A binder for the DUF1934 domain-containing protein of Lactobacillus faces a mixed surface: β-strands on which acidic and basic side chains lie among aliphatic and aromatic ones. Covering the nonpolar groups can also strip water from their charged neighbors, a cost that new interactions must repay.

The target sequence is: MKEVKLKFKSTIKQENDSETFEKEAIAEVEELTSGFRIKYLEDQEIPVKMLIKDQKLIINRGFMPSNYSLLKLELGEKKNCKYVVNNRQMDLTSVTNRLQVTKIDEKTKIEVEYDLFSGLYLVGNYAVSLLFS

The starting binder, a nanobody, is: DVQLVESGGGLVQPGGSLRLSCAASESLRSINELAWYRQGPGEQRELVAVIILTRFTFYADSVKGRFTISRDNAKNMVYLLMSNLRPEDTAVYYCNRGLRRPWGQGTQVTVSS

Co-folded model of the target and the binder:
């Protein structure tokens, strides 16, 4: 486990609007044979666990079982995701169009592009990059 | 940190209407879920309404058909429009995300003749 500064950049497109935002966090990173485990506190309070492995990215965020989300992203695949608020579950489907891990000069960059659907309804298009050393 | 500030409470007669506001310090799109909770005298805090991914809404059974949660992304505001108010709606109302601490000061709603 290694403590690093994790930088996020996200672009979210919903209907006619697009917005880009950036955040930073202190994270614990464990390098695996073919990926990473990343743990941090979003806004210094909300636990987030990420597993990046073999063209998959799994993000577990929040406080199980009553207020959490499970985002599953796998390149070229439709995956079931869920959002749970006050024990009420909403099921979504992800479609991942890009997932890439790049290592250059002791820096690791993870880039993912995906769409979220509720049934046939497009919730949004998401582009996220993570950078850490 | 995301800061959320509640406002718009007051004294209203039964059957009346009131709109509460929640001002967010960051873009609503960066906030996966934002919810209204309320706490009546001697009661535990309970969920009233939630908006998820700026699009999906859920309501407590006790307020369905009377309350509407909405948002204005340009102003970073989430609203709770309360209609046909009843004495049992009397509570301090809070907005929050993911049950995060600290909770805000809340805004008092009192429904009384």
């Amino acid at each position: 486990m290694k403590e690093v500064k994790l930088k996020f950049k996200s672009t979210i497109k919903q209907e006619n609007d697009s917005e880009t935002f950036e955040k930073e966090a202190i994270a614990e990173v464990e390098e695996l044979t073919s990926g990473f485990r990343i743990k941090y506190l979003e806004d210094q309070e909300i636990p987030v666990k990420m597993l990046i492995k073999d063209q998959k990215l799994i993000i577990n965020r929040g406080f199980m079982p009553s207020n959490y989300s499970l985002l599953k992203l796998e390149l070229g695949e439709k995956k079931n995701c869920k959002y749970v608020v006050n024990n009420r579950q909403m099921d979504l489907t992800s479609v991942t169009n890009r997932l890439q891990v790049t290592k250059i000069d002791e820096k690791t960059k993870i880039e993912v592009e995906y769409d979220l659907f509720s049934g046939l309804y497009l919730v949004g298009n998401y582009a996220v990059s993570l950078l850490f050393s | 940190d995301v800061q959320l500030v509640e406002s718009g409470g007051g004294l209203v007669q039964p059957g009346g209407s009131l709109r509460l506001s929640c001002a967010a310090s960051e873009s609503l799109r960066s906030i996966n879920e934002l919810a209204w909770y309320r706490q009546g005298p001697g009661e535990q805090r309970e969920l009233v309404a939630v908006i998820i991914l700026t699009r999906f809404t859920f309501y407590a059974d006790s307020v369905k058909g009377r309350f509407t949660i909405s948002r204005d992304n340009a102003k970073n505001m989430v609203y709770l429009l309360m209609s046909n108010l009843r004495p049992e709606d009397t509570a301090v109302y809070y907005c929050n995300r993911g049950l995060r601490r600290p909770w805000g000061q809340g805004t008092q709603v009192t429904v009384s003749s």

Every structure and binding outcome here is predicted, not measured. Numbering runs sequentially along each chain rather than by an antibody scheme. All substitutions are in the binder, and each variant is built on and compared with the current lead, initially the starting nanobody.

The first substitution, F56→N, replaces a CDR2 ring that lies against target M90, S118, Y121 and V123. The change is predicted to be roughly neutral for binding and is not kept. N56 still touches M90 and hydrogen-bonds to S118, which may offset the lost nonpolar contact.

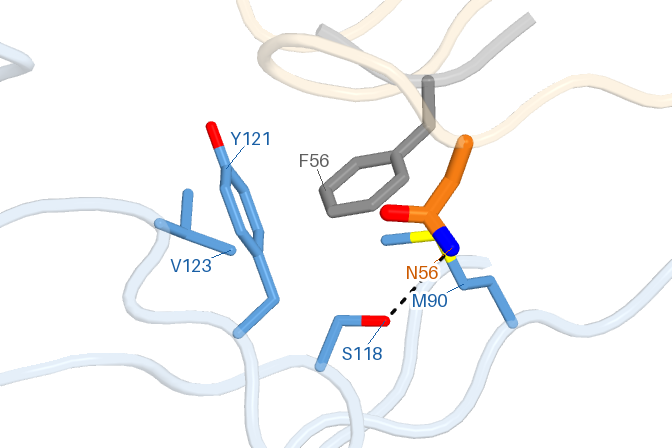
F56→N beside target M90, S118, Y121 and V123, with the old side chain gray, the new one orange and target residues blue. In every panel, a dashed line is a polar contact in that particular model; some don't hold up in repeat predictions, and the text doesn't count them.

S27→N in CDR1 and T54→L in CDR2 replace residues that hydrogen-bond to target E19 and Q14, respectively. Against the current lead, this variant loses on predicted affinity. No reliable complex emerges, though leucine's inability to make a side-chain hydrogen bond may contribute.

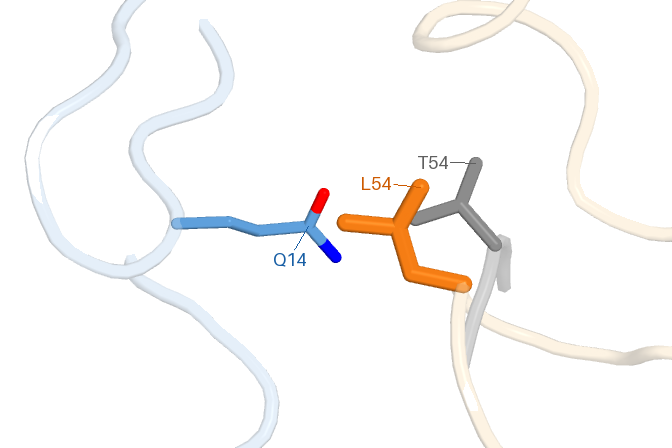
T54→L beside target Q14.

N32→R alters a CDR1 residue touching target R61 and Y83, while F56→W enlarges the ring beside target M90. With both in the binder, predicted affinity falls sharply. The binding geometry is uncertain; repulsion from R61 and crowding at either position are possible causes.

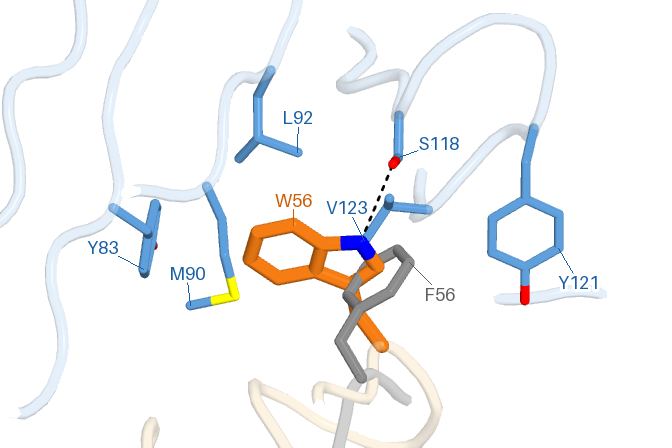
F56→W among target M90, S118, Y121 and V123.

L53→G and T54→D change CDR2 neighbors that hydrogen-bond to target Q14, L53 doing so through its backbone while its side chain meets target Y83 and V123. The computed effect is strongly unfavorable for binding. The variant cannot be placed reliably, but glycine removes nonpolar surface and may loosen the loop, while aspartate is costly to bury.

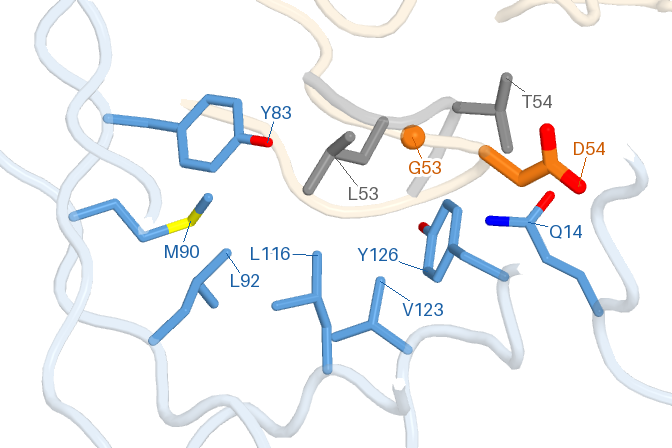
L53→G and T54→D laid onto the current lead's pose, near target Q14, Y83 and V123.

E26→Q neutralizes a CDR1 carboxylate paired with target K23 but close to target D43, and F58→M replaces a CDR2 ring resting on target M90. The predicted consequence for complex formation is a gain, and this variant becomes the current lead. Q26 only grazes its former neighbors, while M58 lies against target V85 and R88. Either relief of repulsion or the fit of a flexible side chain could be responsible.

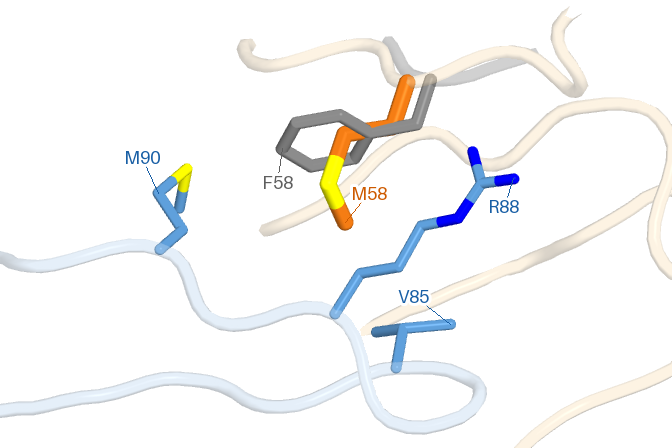
F58→M beside target V85, R88 and M90.

S30→R lengthens a CDR1 residue that touches target F21 and makes a backbone hydrogen bond to target K23. The change is predicted to hurt binding. R30 keeps the F21 contact without the hydrogen bond, and binder R29 leaves target I12, suggesting that the bulk disturbs the loop.

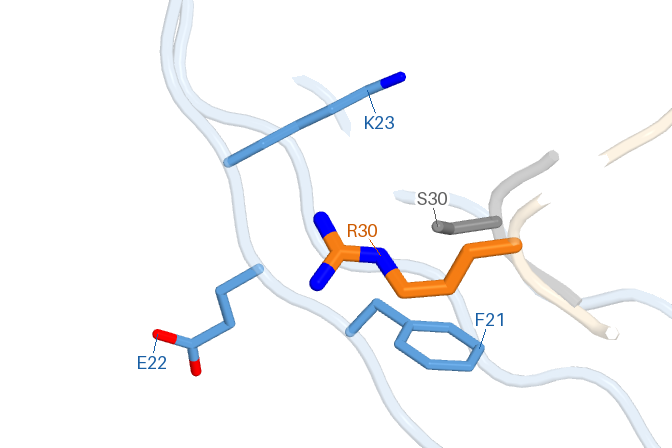
S30→R beside target F21, E22 and K23.

S27→D alters the serine bonded to target E19, and R55→V shortens a CDR2 arginine that touches target Q14 and E15 and hydrogen-bonds to target Y121. Against the current lead, the variant loses heavily on modelled affinity. D27 puts negative charge beside E19, V55 retains only packing with Y121, and binder R29 loses its salt bridge to E19. Repulsion and lost contact probably both matter.

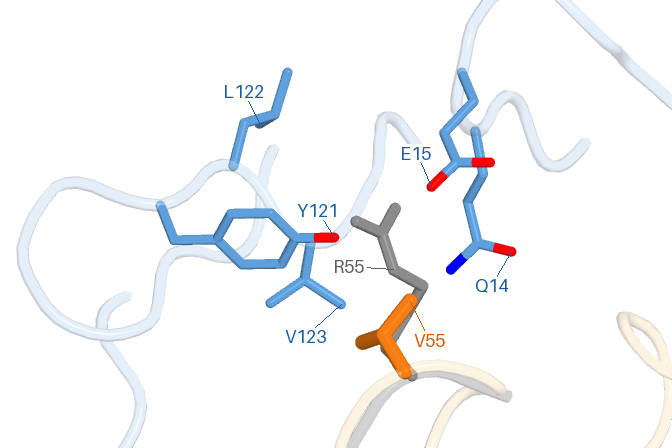
R55→V beside target Q14, E15 and Y121.

R100→Y replaces a CDR3 arginine salt-bridged to target E45. With tyrosine in place, predicted affinity rises, making this the current lead. Y100 rests against target F63, and binder R101 takes over the salt bridge to E45. The loop apparently gains an aromatic contact without sacrificing charge pairing.

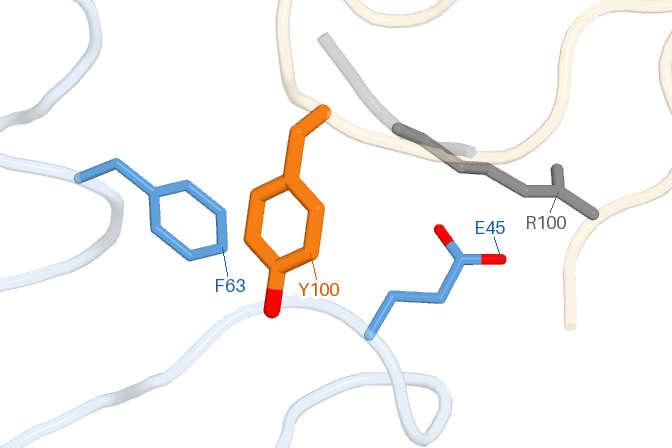
R100→Y beside target E45 and F63.

R29→F replaces a CDR1 arginine that touches target I12, hydrogen-bonds to target Q14 and pairs with target D17 and E19. With it, I52→V trims a CDR2 contact with target Y83 and V85. The expected effect on binding is strongly unfavorable. F29 covers much the same patch, and V52 meets target Y83 and M90. Packing probably cannot replace arginine's polar bonds, although the valine may share the blame.

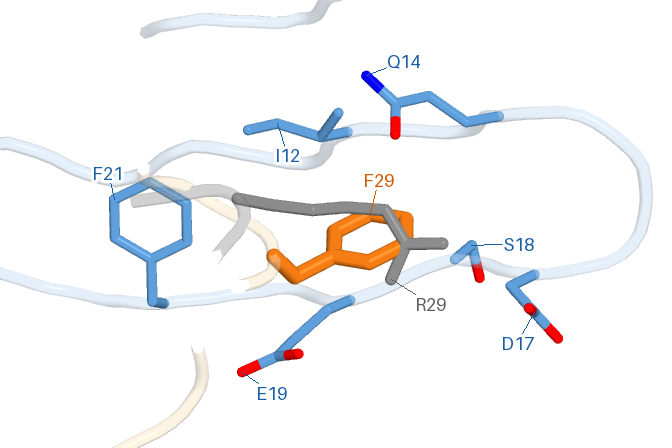
R29→F among target I12, Q14, D17 and E19.

N32→W enlarges the residue against target R61, and F56→Y adds a hydroxyl to the ring on target M90, S118 and V123. The predicted consequence is a large loss of binding. No dependable geometry is available to explain it, though tryptophan may be too bulky here.

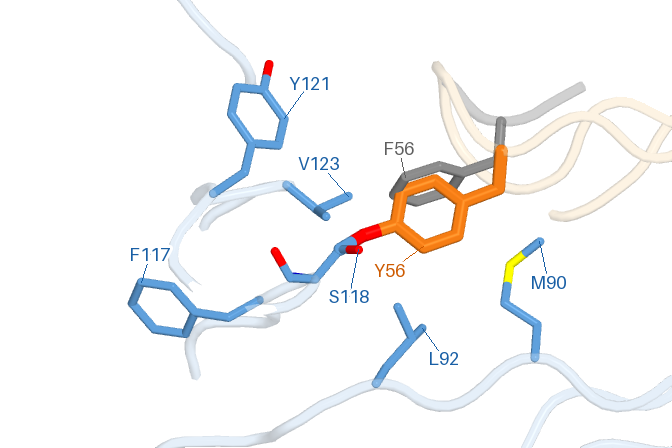
F56→Y among target M90, S118, Y121 and V123.

R101→Y removes the CDR3 arginine now paired with target E45. The change is predicted to hurt binding badly. Y101 hydrogen-bonds to target D43 and R61 and touches target I46, while binder R29 loses its hold on target I12 and Q14. The new contacts seem a poor exchange for the salt bridge.

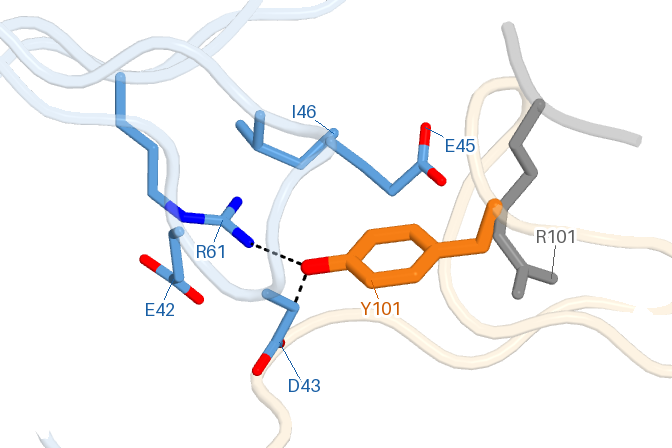
R101→Y among target D43, E45, I46 and R61.

S27→L removes the hydroxyl bonded to target E19, and E33→K reverses a CDR1 charge paired with target R61. This variant loses to the current lead by a wide margin in predicted affinity. Its placement is unresolved, but lysine facing arginine would plausibly be repulsive.

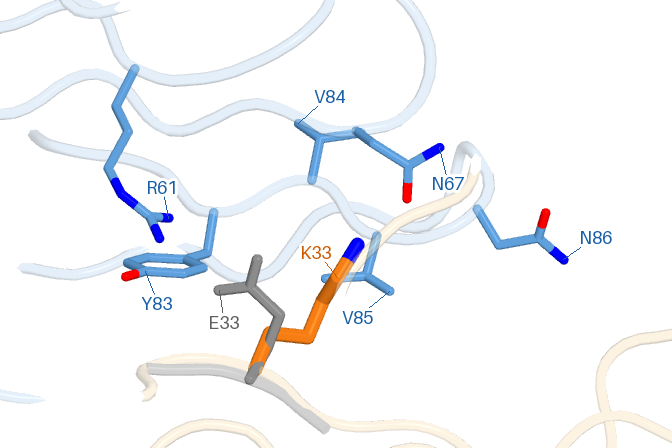
E33→K laid onto the current lead's pose, near target R61, Y83 and V85.

R29→N and R101→V replace the arginine paired with target D17 and E19 and the one paired with target E45. With both in the binder, computed affinity falls steeply. N29 scarcely reaches the target, and V101 touches target I46. Lost charge pairing in both loops is the likely cause.

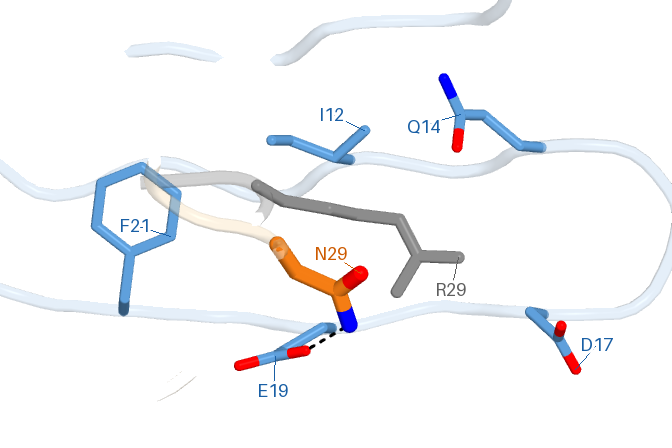
R29→N among target I12, Q14, D17, E19 and F21.

R29→N is next combined with R97→Y, at a CDR3 arginine that pairs with target E42 and D43 but lies near the like charges of target K23 and R61. The modelled effect is strongly unfavorable for binding. There is no trustworthy structure, but again acidic target residues stand to lose their partners.

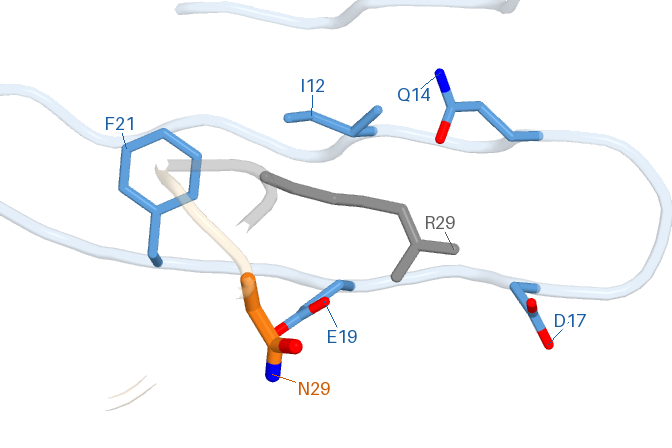
R29→N beside target Q14, D17 and E19.

S30→E changes the serine against target F21 and K23, and Y59→T changes a CDR2 residue whose backbone hydrogen-bonds to target R88. For complex formation, the prediction is a loss. E30 forms a salt bridge with K23 in place of the backbone hydrogen bond, and T59 hardly meets R88. The new ion pair apparently does not cover what is given up.

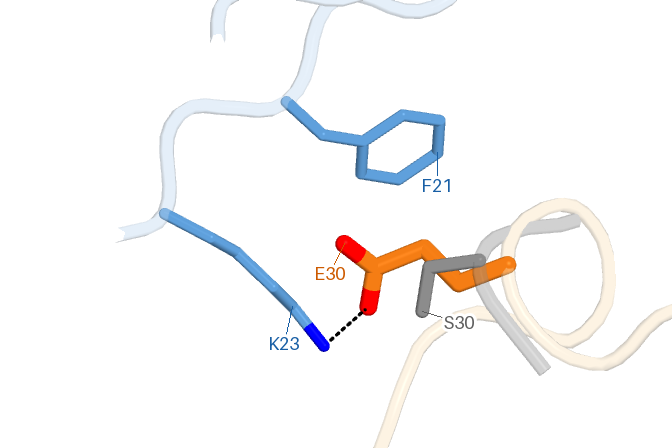
S30→E beside target F21 and K23.

F56→L makes the residue on target M90, S118 and V123 aliphatic, while L99→P replaces a CDR3 leucine touching target I46 and F63. The change is predicted to help binding, and both substitutions enter the current lead. L56 keeps the ring's partners and adds target Y121, P99 meets target N67, and binder Y100 reaches I46. Leucine may fit better, or proline may stiffen CDR3; their contributions cannot be separated.

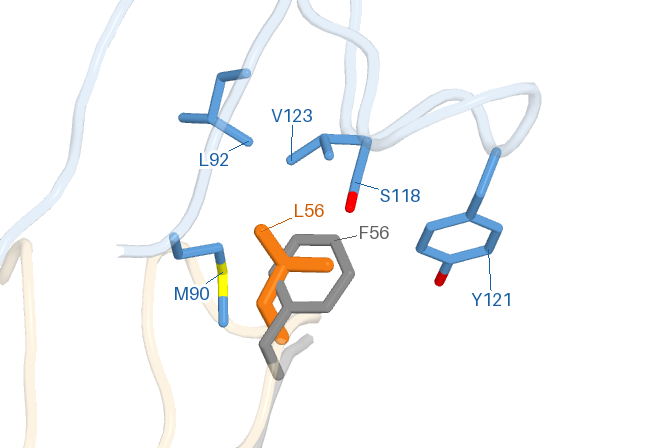
F56→L among target M90, S118, Y121 and V123.

R101→Y returns in this new setting, where the arginine only brushes target E45. The variant roughly ties with the current lead on predicted affinity and is not kept. Y101 hydrogen-bonds to target D43 and touches target I46, and binder R29 again leaves target I12 and Q14. The earlier penalty therefore probably reflects a salt bridge that is no longer there to lose.

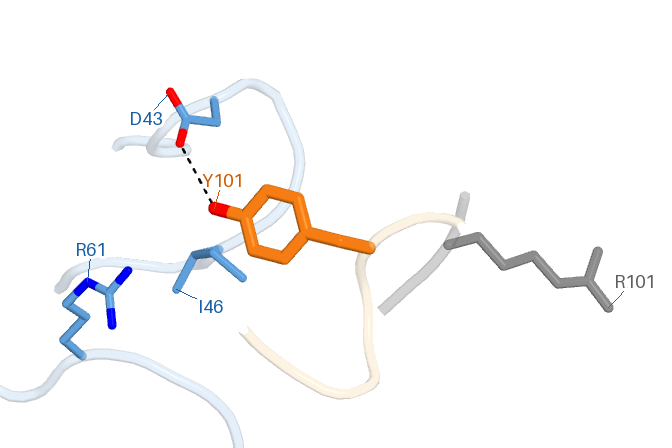
R101→Y beside target D43, I46 and R61.

N32→Y and T54→H put rings in place of the residue touching target R61 and the one hydrogen-bonded to target Q14. With both in the binder, predicted affinity falls sharply. Y32 lies against target I12 and F21, H54 touches Q14 without a hydrogen bond, and binder R29 loses I12 and Q14. The rings appear to intrude on the arginine's site.

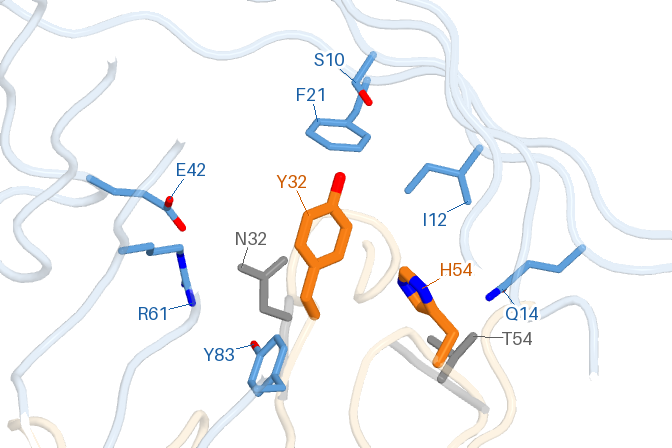
N32→Y and T54→H among target I12, Q14, F21 and R61.

The best design carries E26→Q, F56→L, F58→M, L99→P and R100→Y. It is predicted to bind far better than the starting nanobody, and its interface is modelled with confidence.

Its sequence is: DVQLVESGGGLVQPGGSLRLSCAASQSLRSINELAWYRQGPGEQRELVAVIILTRLTMYADSVKGRFTISRDNAKNMVYLLMSNLRPEDTAVYYCNRGPYRPWGQGTQVTVSS

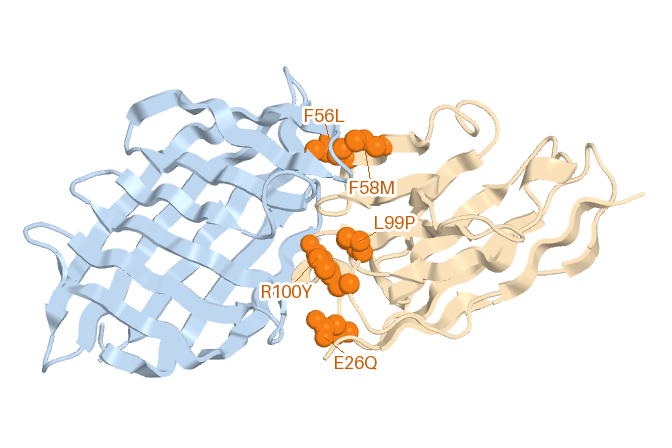
The whole final complex, with the target pale blue, the binder pale orange and side chains that differ from the start as orange spheres.

The predictions favor a binder that answers each patch in kind. At the polar patch of target Q14, E15, D17 and E19, they favor arginine at binder positions 29 and 55 and small hydrogen-bonding residues at 27 and 54, although this evidence comes from paired substitutions. Across target Y83, V85, M90, Y121 and V123, they favor moderately sized nonpolar side chains, supplied by binder I52, L53, L56 and M58. In CDR3, they favor tyrosine at 100, against target I46 and F63, with proline accommodated beside it.

They disfavor larger residues at binder positions 30 and 32, and variants that set an acid against target E19 or a base against target R61. They also argue against removing a salt-bridged arginine unless a neighbor can take over its partner, so each substitution is best judged against the contacts of the design that receives it.